Point mutations in a minibinder against a Thermomonosporaceae sensor domain-containing protein

The target is a sensor domain-containing protein from Thermomonosporaceae.

Target sequence: MTRRILPVLLLATAATASGCGGDGGGPSPASTARAQLGGAGYTAAQLEQALITDLPGYRRAGAPDSGEYGALRSVQHFRQLQRAVKVDRPDCARTDPAAALDAATPAAIVSFTKGGGVSVTETLLSLPDDQAARLVGERTPAGCRTFTTTVGAQKAEHRVVEPPPGTIGQGSRTVGVTTVSGNSHTKTWYVVLRGRRTVTTISLFGPVATRADAEDIARRADEQARRILS

Starting binder sequence: MLYKDITDKDTGQELFVFAFFLKQFIDKKGRTIARYFAFLIDLDGKVHSQMKADINEAEVEDDEQVLDKIAERIYEKYQNQ

Structure prediction before any mutation:
């Protein structure tokens, strides 16, 4: 979710942390098992079990959600918010790259929070290895390293930094965004990493969020996924 | 970011509250305040109302209670517009 907005729509980069909108209506184990029998890759239920279950210093924000990517509530709500966002640079107002994902893509998502407005979201996708490589290989367009977004009367300025490609998992991408709106400063760090037939994204949001913390969480997520999904 | 569905009581329209944490500070009375900015948005992405909302952290136990307070305030503002 959050990584799909990095090049264009960064205003609403914080993960959805509320359990208020989360219905527990994920796919049944039987439905997920049948889908697994019909293809190569992981089911949404397998992905859910492979999410981080405990993140030291954080509280889990509601139940994990899993199922088809296009049907996840947090994805749908994020897309609703994105329709309200105006971007000042046309090159940065392009279709979310994740919009090319098949809506039936198996996915699982979980969020964590702690005080001071800090939150983490993990999204885990089952994808063919070539598609996973393409997602990790994407880079911030040169014209989108600074841009402004507007929602209603609120305007925010964004500054993007993208370090060289990383080595978390089978390869990773880290992107940092500093967002300024009025007197408020916040930072979002995205880590997109691939595993065997998977992509994991980590978003860490908060006024003092750091690259190191985001990448530490991503390493923890990669370790968990490798242990469970073997 | 926090979000919650609400229904317009008069029209039945589905609306969505999105709340963004801005900062935390200690006010003049020594209370710890979390300041959010909130939008009330419909399915098409139209912004119907927006506001800053200050939440006294001593009055809430979790993000769900924060969101409930913000949703109540922004919906009331929306009704009075």
């Amino acid at each position: 979710m959050t990584r799909r907005i990095l090049p264009v729509l960064l205003l609403a980069t914080a993960a959805t942390a509320s359990g208020c909108g989360g219905d527990g209506g994920g796919p049944s184990p039987a439905s997920t098992a049948r889908a697994q029998l019909g293809g190569a890759g992981y089911t949404a239920a397998q992905l859910e079990q492979a999410l981080i279950t405990d993140l030291p210093g954080y509280r889990r924000a509601g139940a994990p959600d899993s199922g088809e990517y296009g049907a996840l509530r947090s994805v749908q709500h994020f897309r609703q918010l994105q329709r309200a966002v105006k971007v000042d640079r046309p090159d940065c107002a392009r279709t979310d790259p994740a919009a090319a994902l098949d809506a039936a893509t198996p996915a699982a998502i979980v969020s964590f929070t702690k005080g001071g407005g800090v939150s983490v979201t993990e999204t885990l996708l089952s994808l063919p290895d070539d598609q996973a490589a393409r997602l990790v290989g994407e880079r911030t367009p040169a014209g989108c390293r600074t841009f402004t977004t507007t929602v209603g009367a609120q305007k925010a300025e964004h500054r993007v930094v993208e370090p060289p490609p990383g080595t978390i998992g089978q390869g990773s991408r880290t992107v940092g965004v500093t967002t300024v709106s009025g007197n408020s400063h916040t930072k979002t760090w995205y880590v997109v990493l691939r595993g065997r037939r998977t992509v994991t994204t980590i978003s860490l949001f908060g006024p003092v969020a750091t690259r190191a913390d985001a990448e530490d969480i991503a390493r923890r997520a990669d370790e968990q996924a490798r242990r469970i999904l073997s | 970011m926090l979000y919650k569905d609400i229904t317009d009581k008069d029209t039945g329209q589905e609306l969505f509250v999105f709340a963004f944490f801005l900062k935390q500070f200690i006010d003049k009375k020594g209370r710890t305040i979390a300041r959010y900015f909130a939008f009330l948005i419909d399915l098409d992405g139209k912004v119907h109302s927006q506001m800053k909302a200050d939440i006294n952290e001593a009055e809430v136990e979790d993000d769900e209670q924060v969101l409930d307070k913000i949703a109540e305030r922004i919906y009331e503002k929306y009704q009075n517009q």

All structures and binding outcomes described here are computational predictions, not measurements.

What the F37A mutation does to predicted binding, relative to the starting design, is improve it. Binder position 37, in the third strand, lies against target Q154 as either phenylalanine or alanine. Elsewhere, binder Y3 gains a contact with target S74, and binder L22 gains a backbone hydrogen bond to target S184. Removing the bulky ring may let the strands settle more closely against the target. The F37A variant becomes the working design, the base for further mutation and comparison.

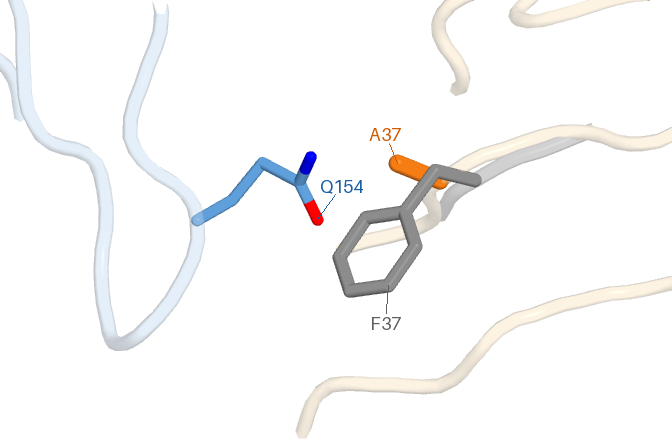
Close-up of F37A with target Q154, showing the old side chain in gray, the new one in orange and the target residue in blue. The close-ups each come from a single predicted structure, whose polar contacts are dashed; the text counts only contacts that most of the models share.

For D68Q, predicted binding remains about that of the working design. Binder position 68 is in the first helix, and neither aspartate nor its neutral replacement keeps a steady contact with the target. The modelled pose shifts without evident benefit, and the mutation is not carried forward.

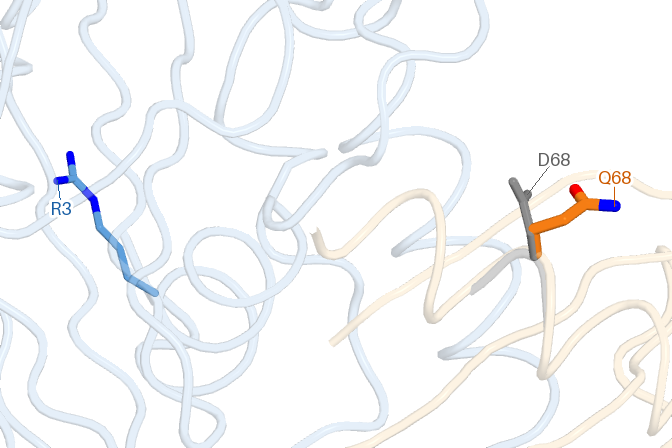
Close-up of D68Q with target R3.

The F39Y variant is predicted to bind the target less tightly than the working design. Binder F39, in the third strand, rests against target V151 and Q154. Tyrosine keeps both partners, but nearby binder A37 loses its contact with target Q154. The only chemical addition is a hydroxyl group, which may be poorly accommodated beside the nonpolar valine, since burying a polar group costs its interactions with water. F39 is retained.

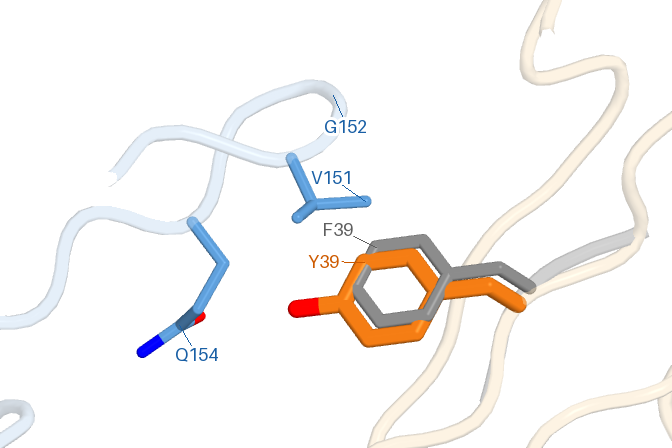
Close-up of F39Y with target V151, G152 and Q154.

The F18R variant, modelled in complex with the target, seems no different as a binder from the working design. In the binder's second strand, F18 lies against target H77 and L81. Arginine stays against H77, gives up L81 and forms hydrogen bonds to target H77 and Q80. Meanwhile, binder Y3 loses target S74, and target H77 loses both its hydrogen bond with binder D5 and its contact with binder F16. The gains and losses plausibly cancel, and F18 stays.

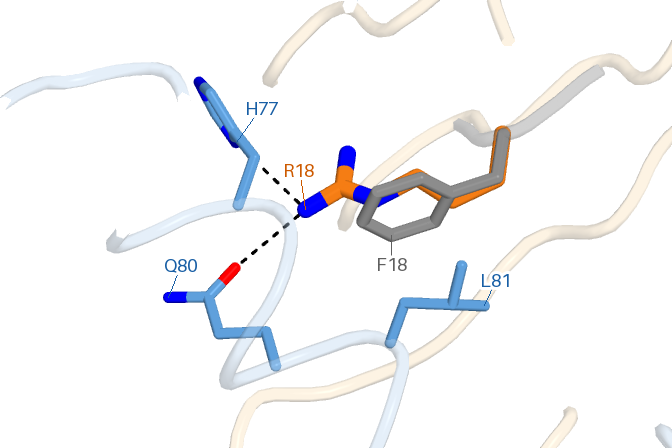
Close-up of F18R with target H77, Q80 and L81.

With D68E on the binder, computed affinity roughly matches that of the working design. Glutamate preserves the negative charge at this helix position and reaches further, yet it too finds no lasting partner on the target, although the pose shifts. Taken with D68Q, this suggests that neither charge nor a little extra length matters much here. The mutation is set aside.

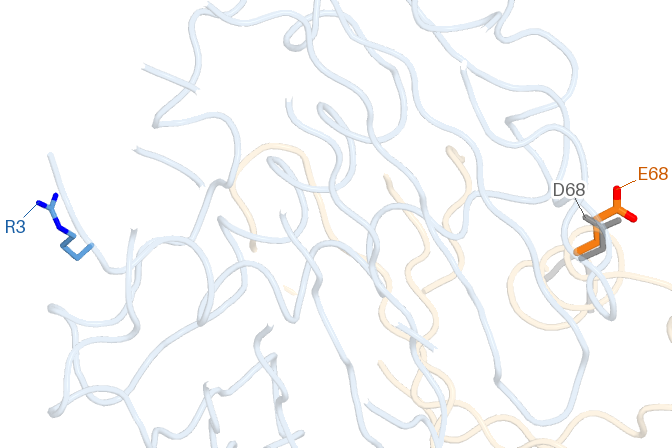
Close-up of D68E with target R3.

What E64D does to predicted binding is essentially nothing. Binder E64, in the first helix, touches target R3 and forms a salt bridge with it. The shorter aspartate holds no steady target contact, and binder A37 also parts from target Q154. The salt bridge thus appears to contribute little, as is common for ion pairs exposed to water. The working design keeps E64.

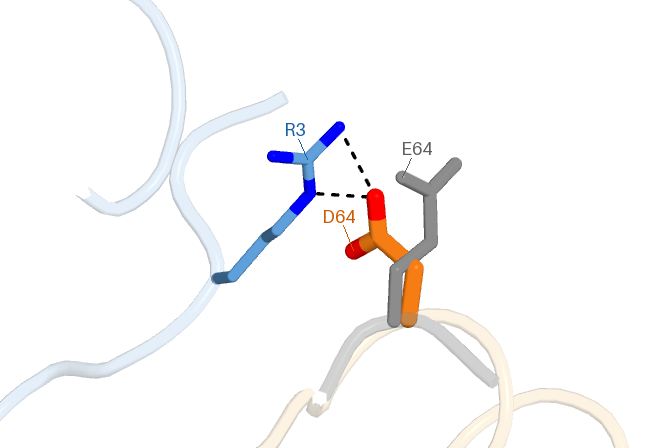
Close-up of E64D with target R3.

For Q50H, predicted binding deteriorates relative to the working design. Binder Q50, in the fourth strand, lies along target loop residues G152 and A153 and forms a hydrogen bond to the A153 backbone. Histidine still touches A153 but loses G152 and the hydrogen bond, and binder L22 no longer rests against target S184. The flexible glutamine probably places its amide where the shorter, stiffer histidine cannot put an equivalent group. Q50 is retained.

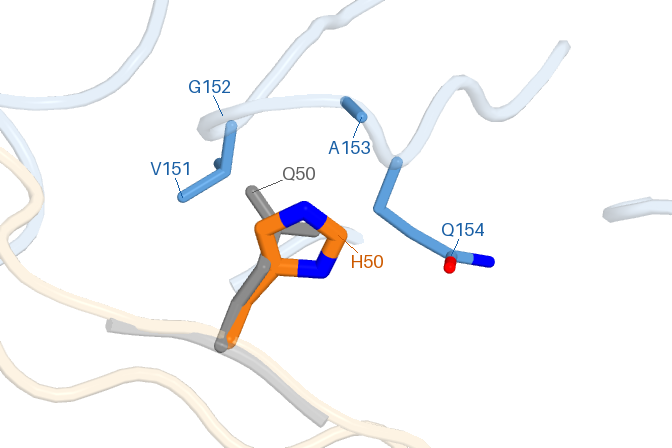
Close-up of Q50H with target V151, G152, A153 and Q154.

The F39N variant is expected to bind less tightly than the working design. Asparagine replaces the ring's packing against target V151 and Q154 with a hydrogen bond to Q154. Contacts appear near the target's N terminus, where binder Y3 meets target R4 and I5 and binder F18 meets target L6. However, binder Y3 leaves target S74, binder A37 leaves target Q154, and binder L22 loses its backbone hydrogen bond to target S184. Since a larger and a smaller polar replacement both fare worse, this site seems to prefer a wholly nonpolar side chain. F39 again stays.

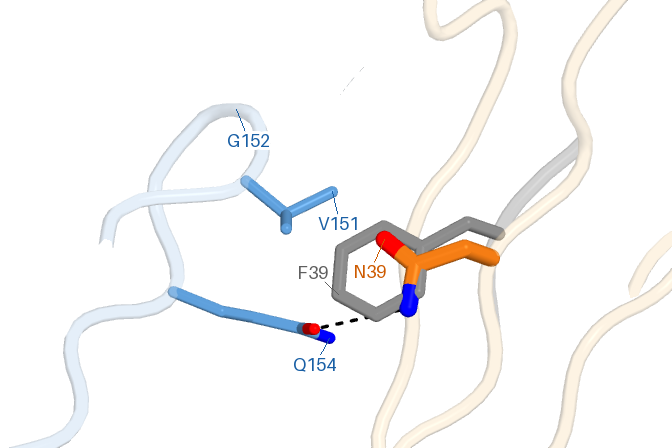
Close-up of F39N with target V151, G152 and Q154.

The L43V variant, modelled with the target, appears about as strong a binder as the working design. Binder L43 sits in a loop and makes a backbone hydrogen bond to target R83, which valine preserves. A main-chain interaction need not depend on the side chain, which may explain the tolerance. Binder A37 loses touch with target Q154 at no apparent cost. The mutation is not adopted.

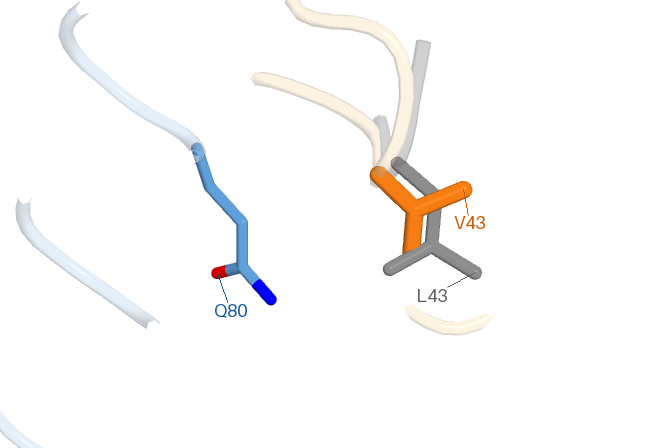
Close-up of L43V with target Q80.

With F21W on the binder, predicted affinity increases relative to the working design. Binder F21, in the second strand, covers a patch formed by target G116, G117, F205 and P207. Tryptophan keeps all of these and also reaches target T186. Glycines leave the backbone accessible to a flat ring, and phenylalanine and proline are good partners for aromatic groups, so the larger indole probably covers this surface more completely. The working design is now F21W/F37A.

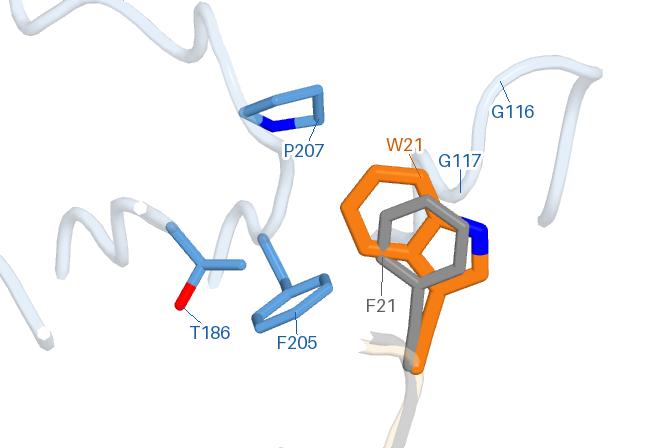
Close-up of F21W with target G116, G117, T186, F205 and P207.

The effect of D68Q on predicted binding, this time with W21 present, is again negligible. Neither residue at this helix position engages the target consistently. The pose shifts, separating binder M1 from target L6 and binder Y3 from target R4 and L6, which suggests that these contacts with the target's N-terminal segment add little. D68 is retained.

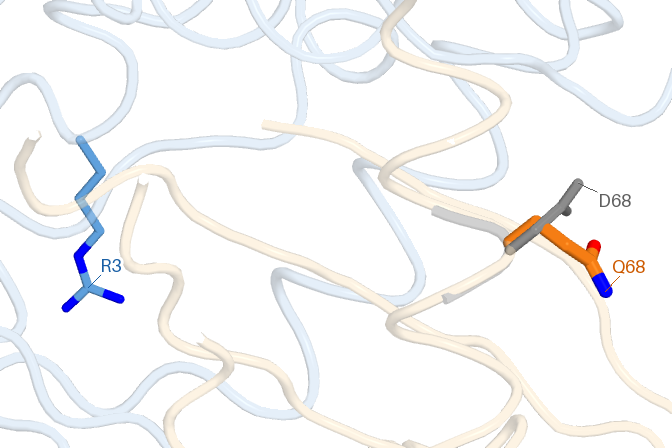
Close-up of D68Q with target R3.

For G45Q, modelled binding weakens relative to the working design. Binder G45, in a loop, only grazes target helix residues R83 and A84, whereas glutamine lies against both. The added contact does not by itself explain the result. Glycine can adopt backbone angles that are unfavorable for other residues, so a side chain here may strain the loop, or it may crowd the helix. G45 stays.

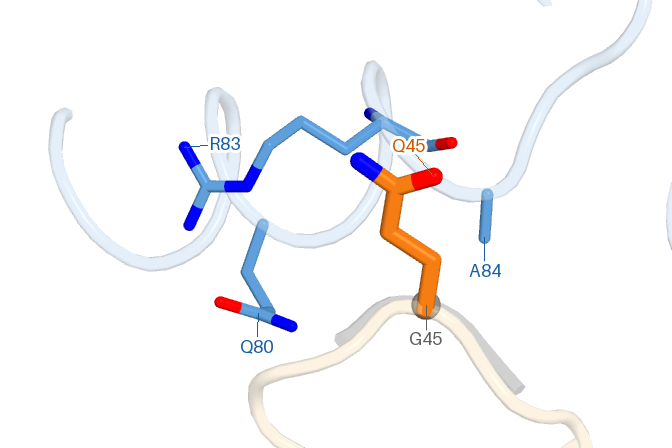
Close-up of G45Q with target Q80, R83 and A84.

The K52S variant is predicted to bind about as tightly as the working design. Binder K52, in the fourth strand, has only marginal contact with target Q154, and serine has none that persists. The long, positively charged side chain therefore seems to contribute little at this edge of the interface. The mutation is not carried forward.

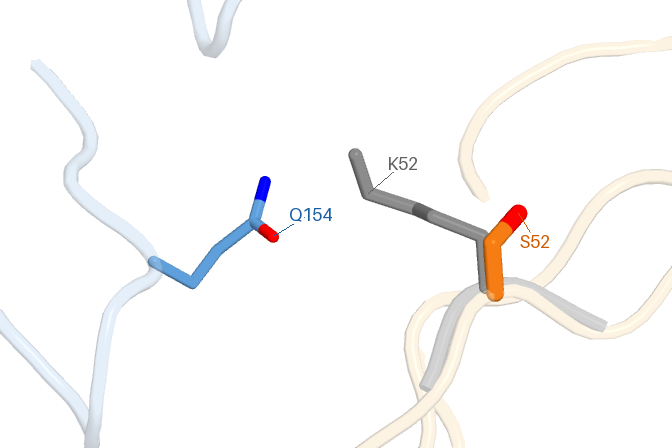
Close-up of K52S with target Q154.

Modelled in the complex, the K4E variant seems neither stronger nor weaker than the working design. Binder K4, in the first strand, brushes target T2, while glutamate rests against the target's M1. Tolerance of a full charge reversal argues against an important electrostatic role for this position. The working design keeps K4.

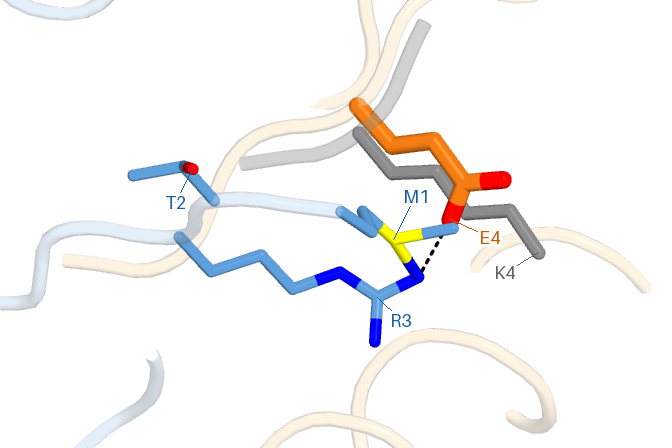
Close-up of K4E with target M1, T2 and R3.

With D63S on the binder, expected affinity is level with that of the working design. Binder D63, in the first helix, makes glancing contact with target I5 and T113, and serine is just as loosely associated with target S18, A61 and T113. In the shifted pose, binder K52 gains a hydrogen bond to target Q154, while binder M1 and Y3 lose contacts with the target's N-terminal segment. These exchanges appear peripheral, and D63 stays.

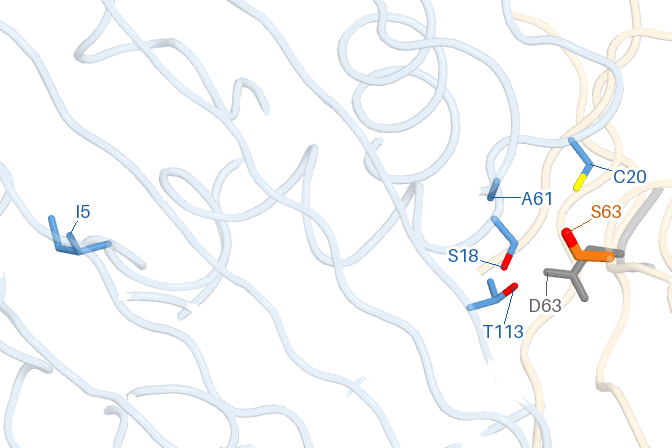
Close-up of D63S with target I5, S18, A61 and T113.

What Y3F does to predicted binding, relative to the working design, amounts to almost nothing. Binder Y3, in the first strand, touches target T2, R4, L6, S74 and H77 and shares a main-chain hydrogen bond with R4. With phenylalanine the pose moves, the ring lies against target A17 and H77, and binder K52 gains a hydrogen bond to target Q154. The aromatic contact with H77 survives and may be the part that matters most. Y3 is retained.

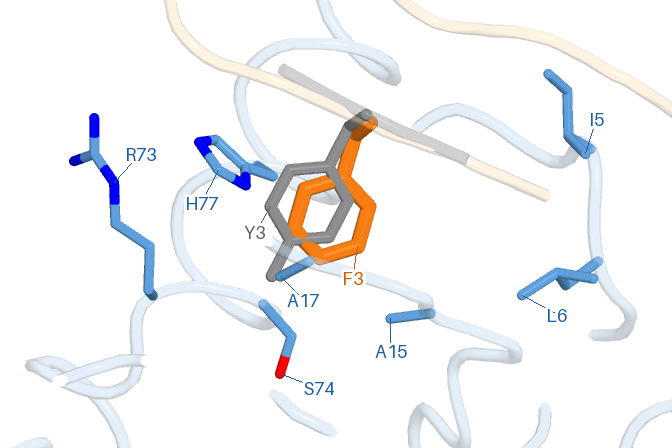
Close-up of Y3F with target L6, A17, S74 and H77.

For M1G, computed binding persists essentially unchanged from the working design. Binder M1 lies against target L6 and L81 and shares a main-chain hydrogen bond with L6. Glycine gives these up and only skims target A12 to A15 in an altered pose. Binder F16 moves from target H77 to L81, and binder K52 forms a hydrogen bond to target Q154. Either the methionine contributes little or these rearrangements make up for it. The mutation is set aside.

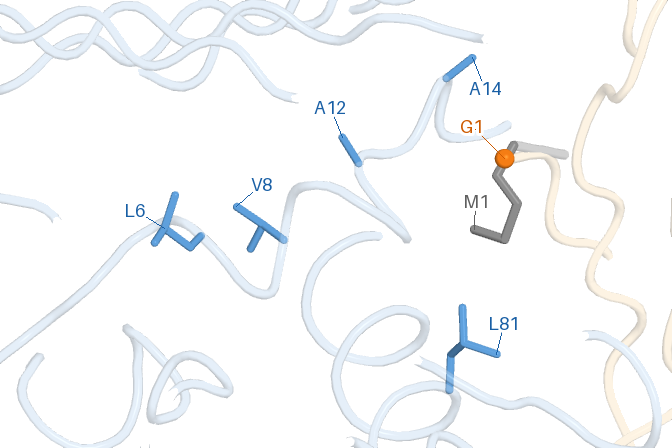
Close-up of M1G with target L6, A12, A14 and L81.

The F16T variant is predicted to bind the target more tightly than the working design. Binder F16, in the second strand, lies against target helix residues H77 and Q80. Threonine keeps the H77 contact and forms a hydrogen bond to Q80. Target Q80 also gains a contact with binder F18 and hydrogen bonds with the backbone of binder I41 and D42, while binder M1 and Y3 again lose contacts with the target's N-terminal segment. The small polar side chain probably gives the Q80 amide both a partner and room to reach the binder's main chain. The mutation is kept.

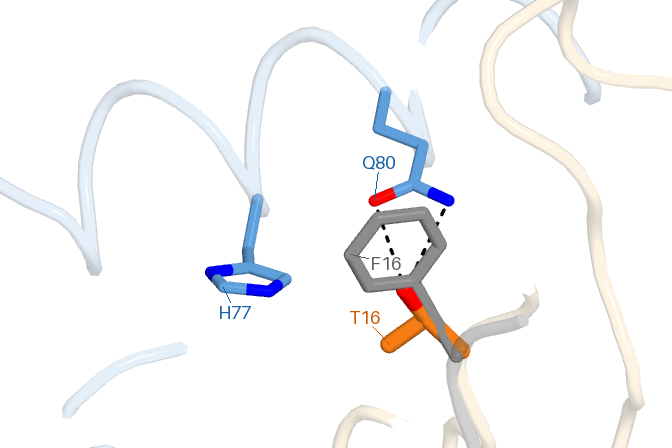
Close-up of F16T with target H77 and Q80.

The best design of the series is F16T/F21W/F37A. Its predicted binding is far better than that of the starting design, and its interface is modelled with confidence.

Final binder sequence: MLYKDITDKDTGQELTVFAFWLKQFIDKKGRTIARYAAFLIDLDGKVHSQMKADINEAEVEDDEQVLDKIAERIYEKYQNQ

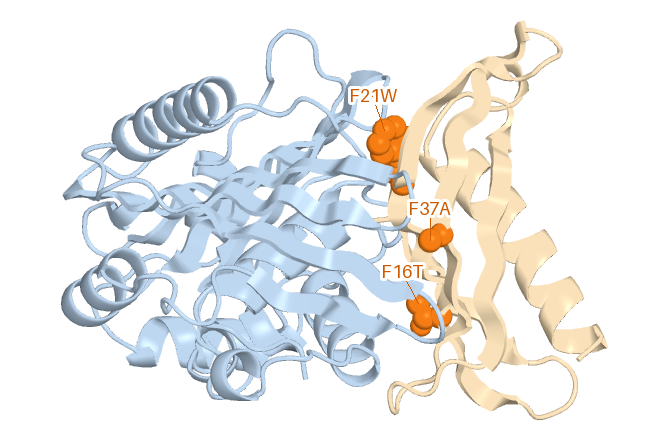
The whole final complex, with the target in pale blue, the binder in pale orange and the side chains that differ from the start as orange spheres.

The predictions favor a binder whose strands engage both the target's helical stretch from R73 to A84 and the neighboring loops and strands. Along the helical stretch, they favor an aromatic ring at binder position 3 against target H77, and a small hydrogen-bonding residue, threonine, at position 16 beside target Q80. Binder D5 forms a salt bridge with target R73, and binder F20 and I41 supply nonpolar contacts to target L81 and A84, although no variant tests these positions. Binder position 18 accepts phenylalanine or arginine, and the backbone of binder residues 41 to 43 bonds to target Q80 and R83.

Away from the helix, the predictions favor a large aromatic, tryptophan, at binder position 21 over target G116, G117, T186, F205 and P207, with binder L22 and K23 hydrogen-bonded to target S184 and N183. Around target V151 to Q154, they favor a small residue at binder position 37, nonpolar phenylalanine at 39, and glutamine at 50 to reach the target backbone. They disfavor polar groups at binder position 39, histidine at 50, glutamine in place of the loop glycine at 45, and bulky phenylalanine at 16 or 37. The mutations tried in the binder's helix, and contacts with the target's N-terminal segment, make little difference to predicted binding.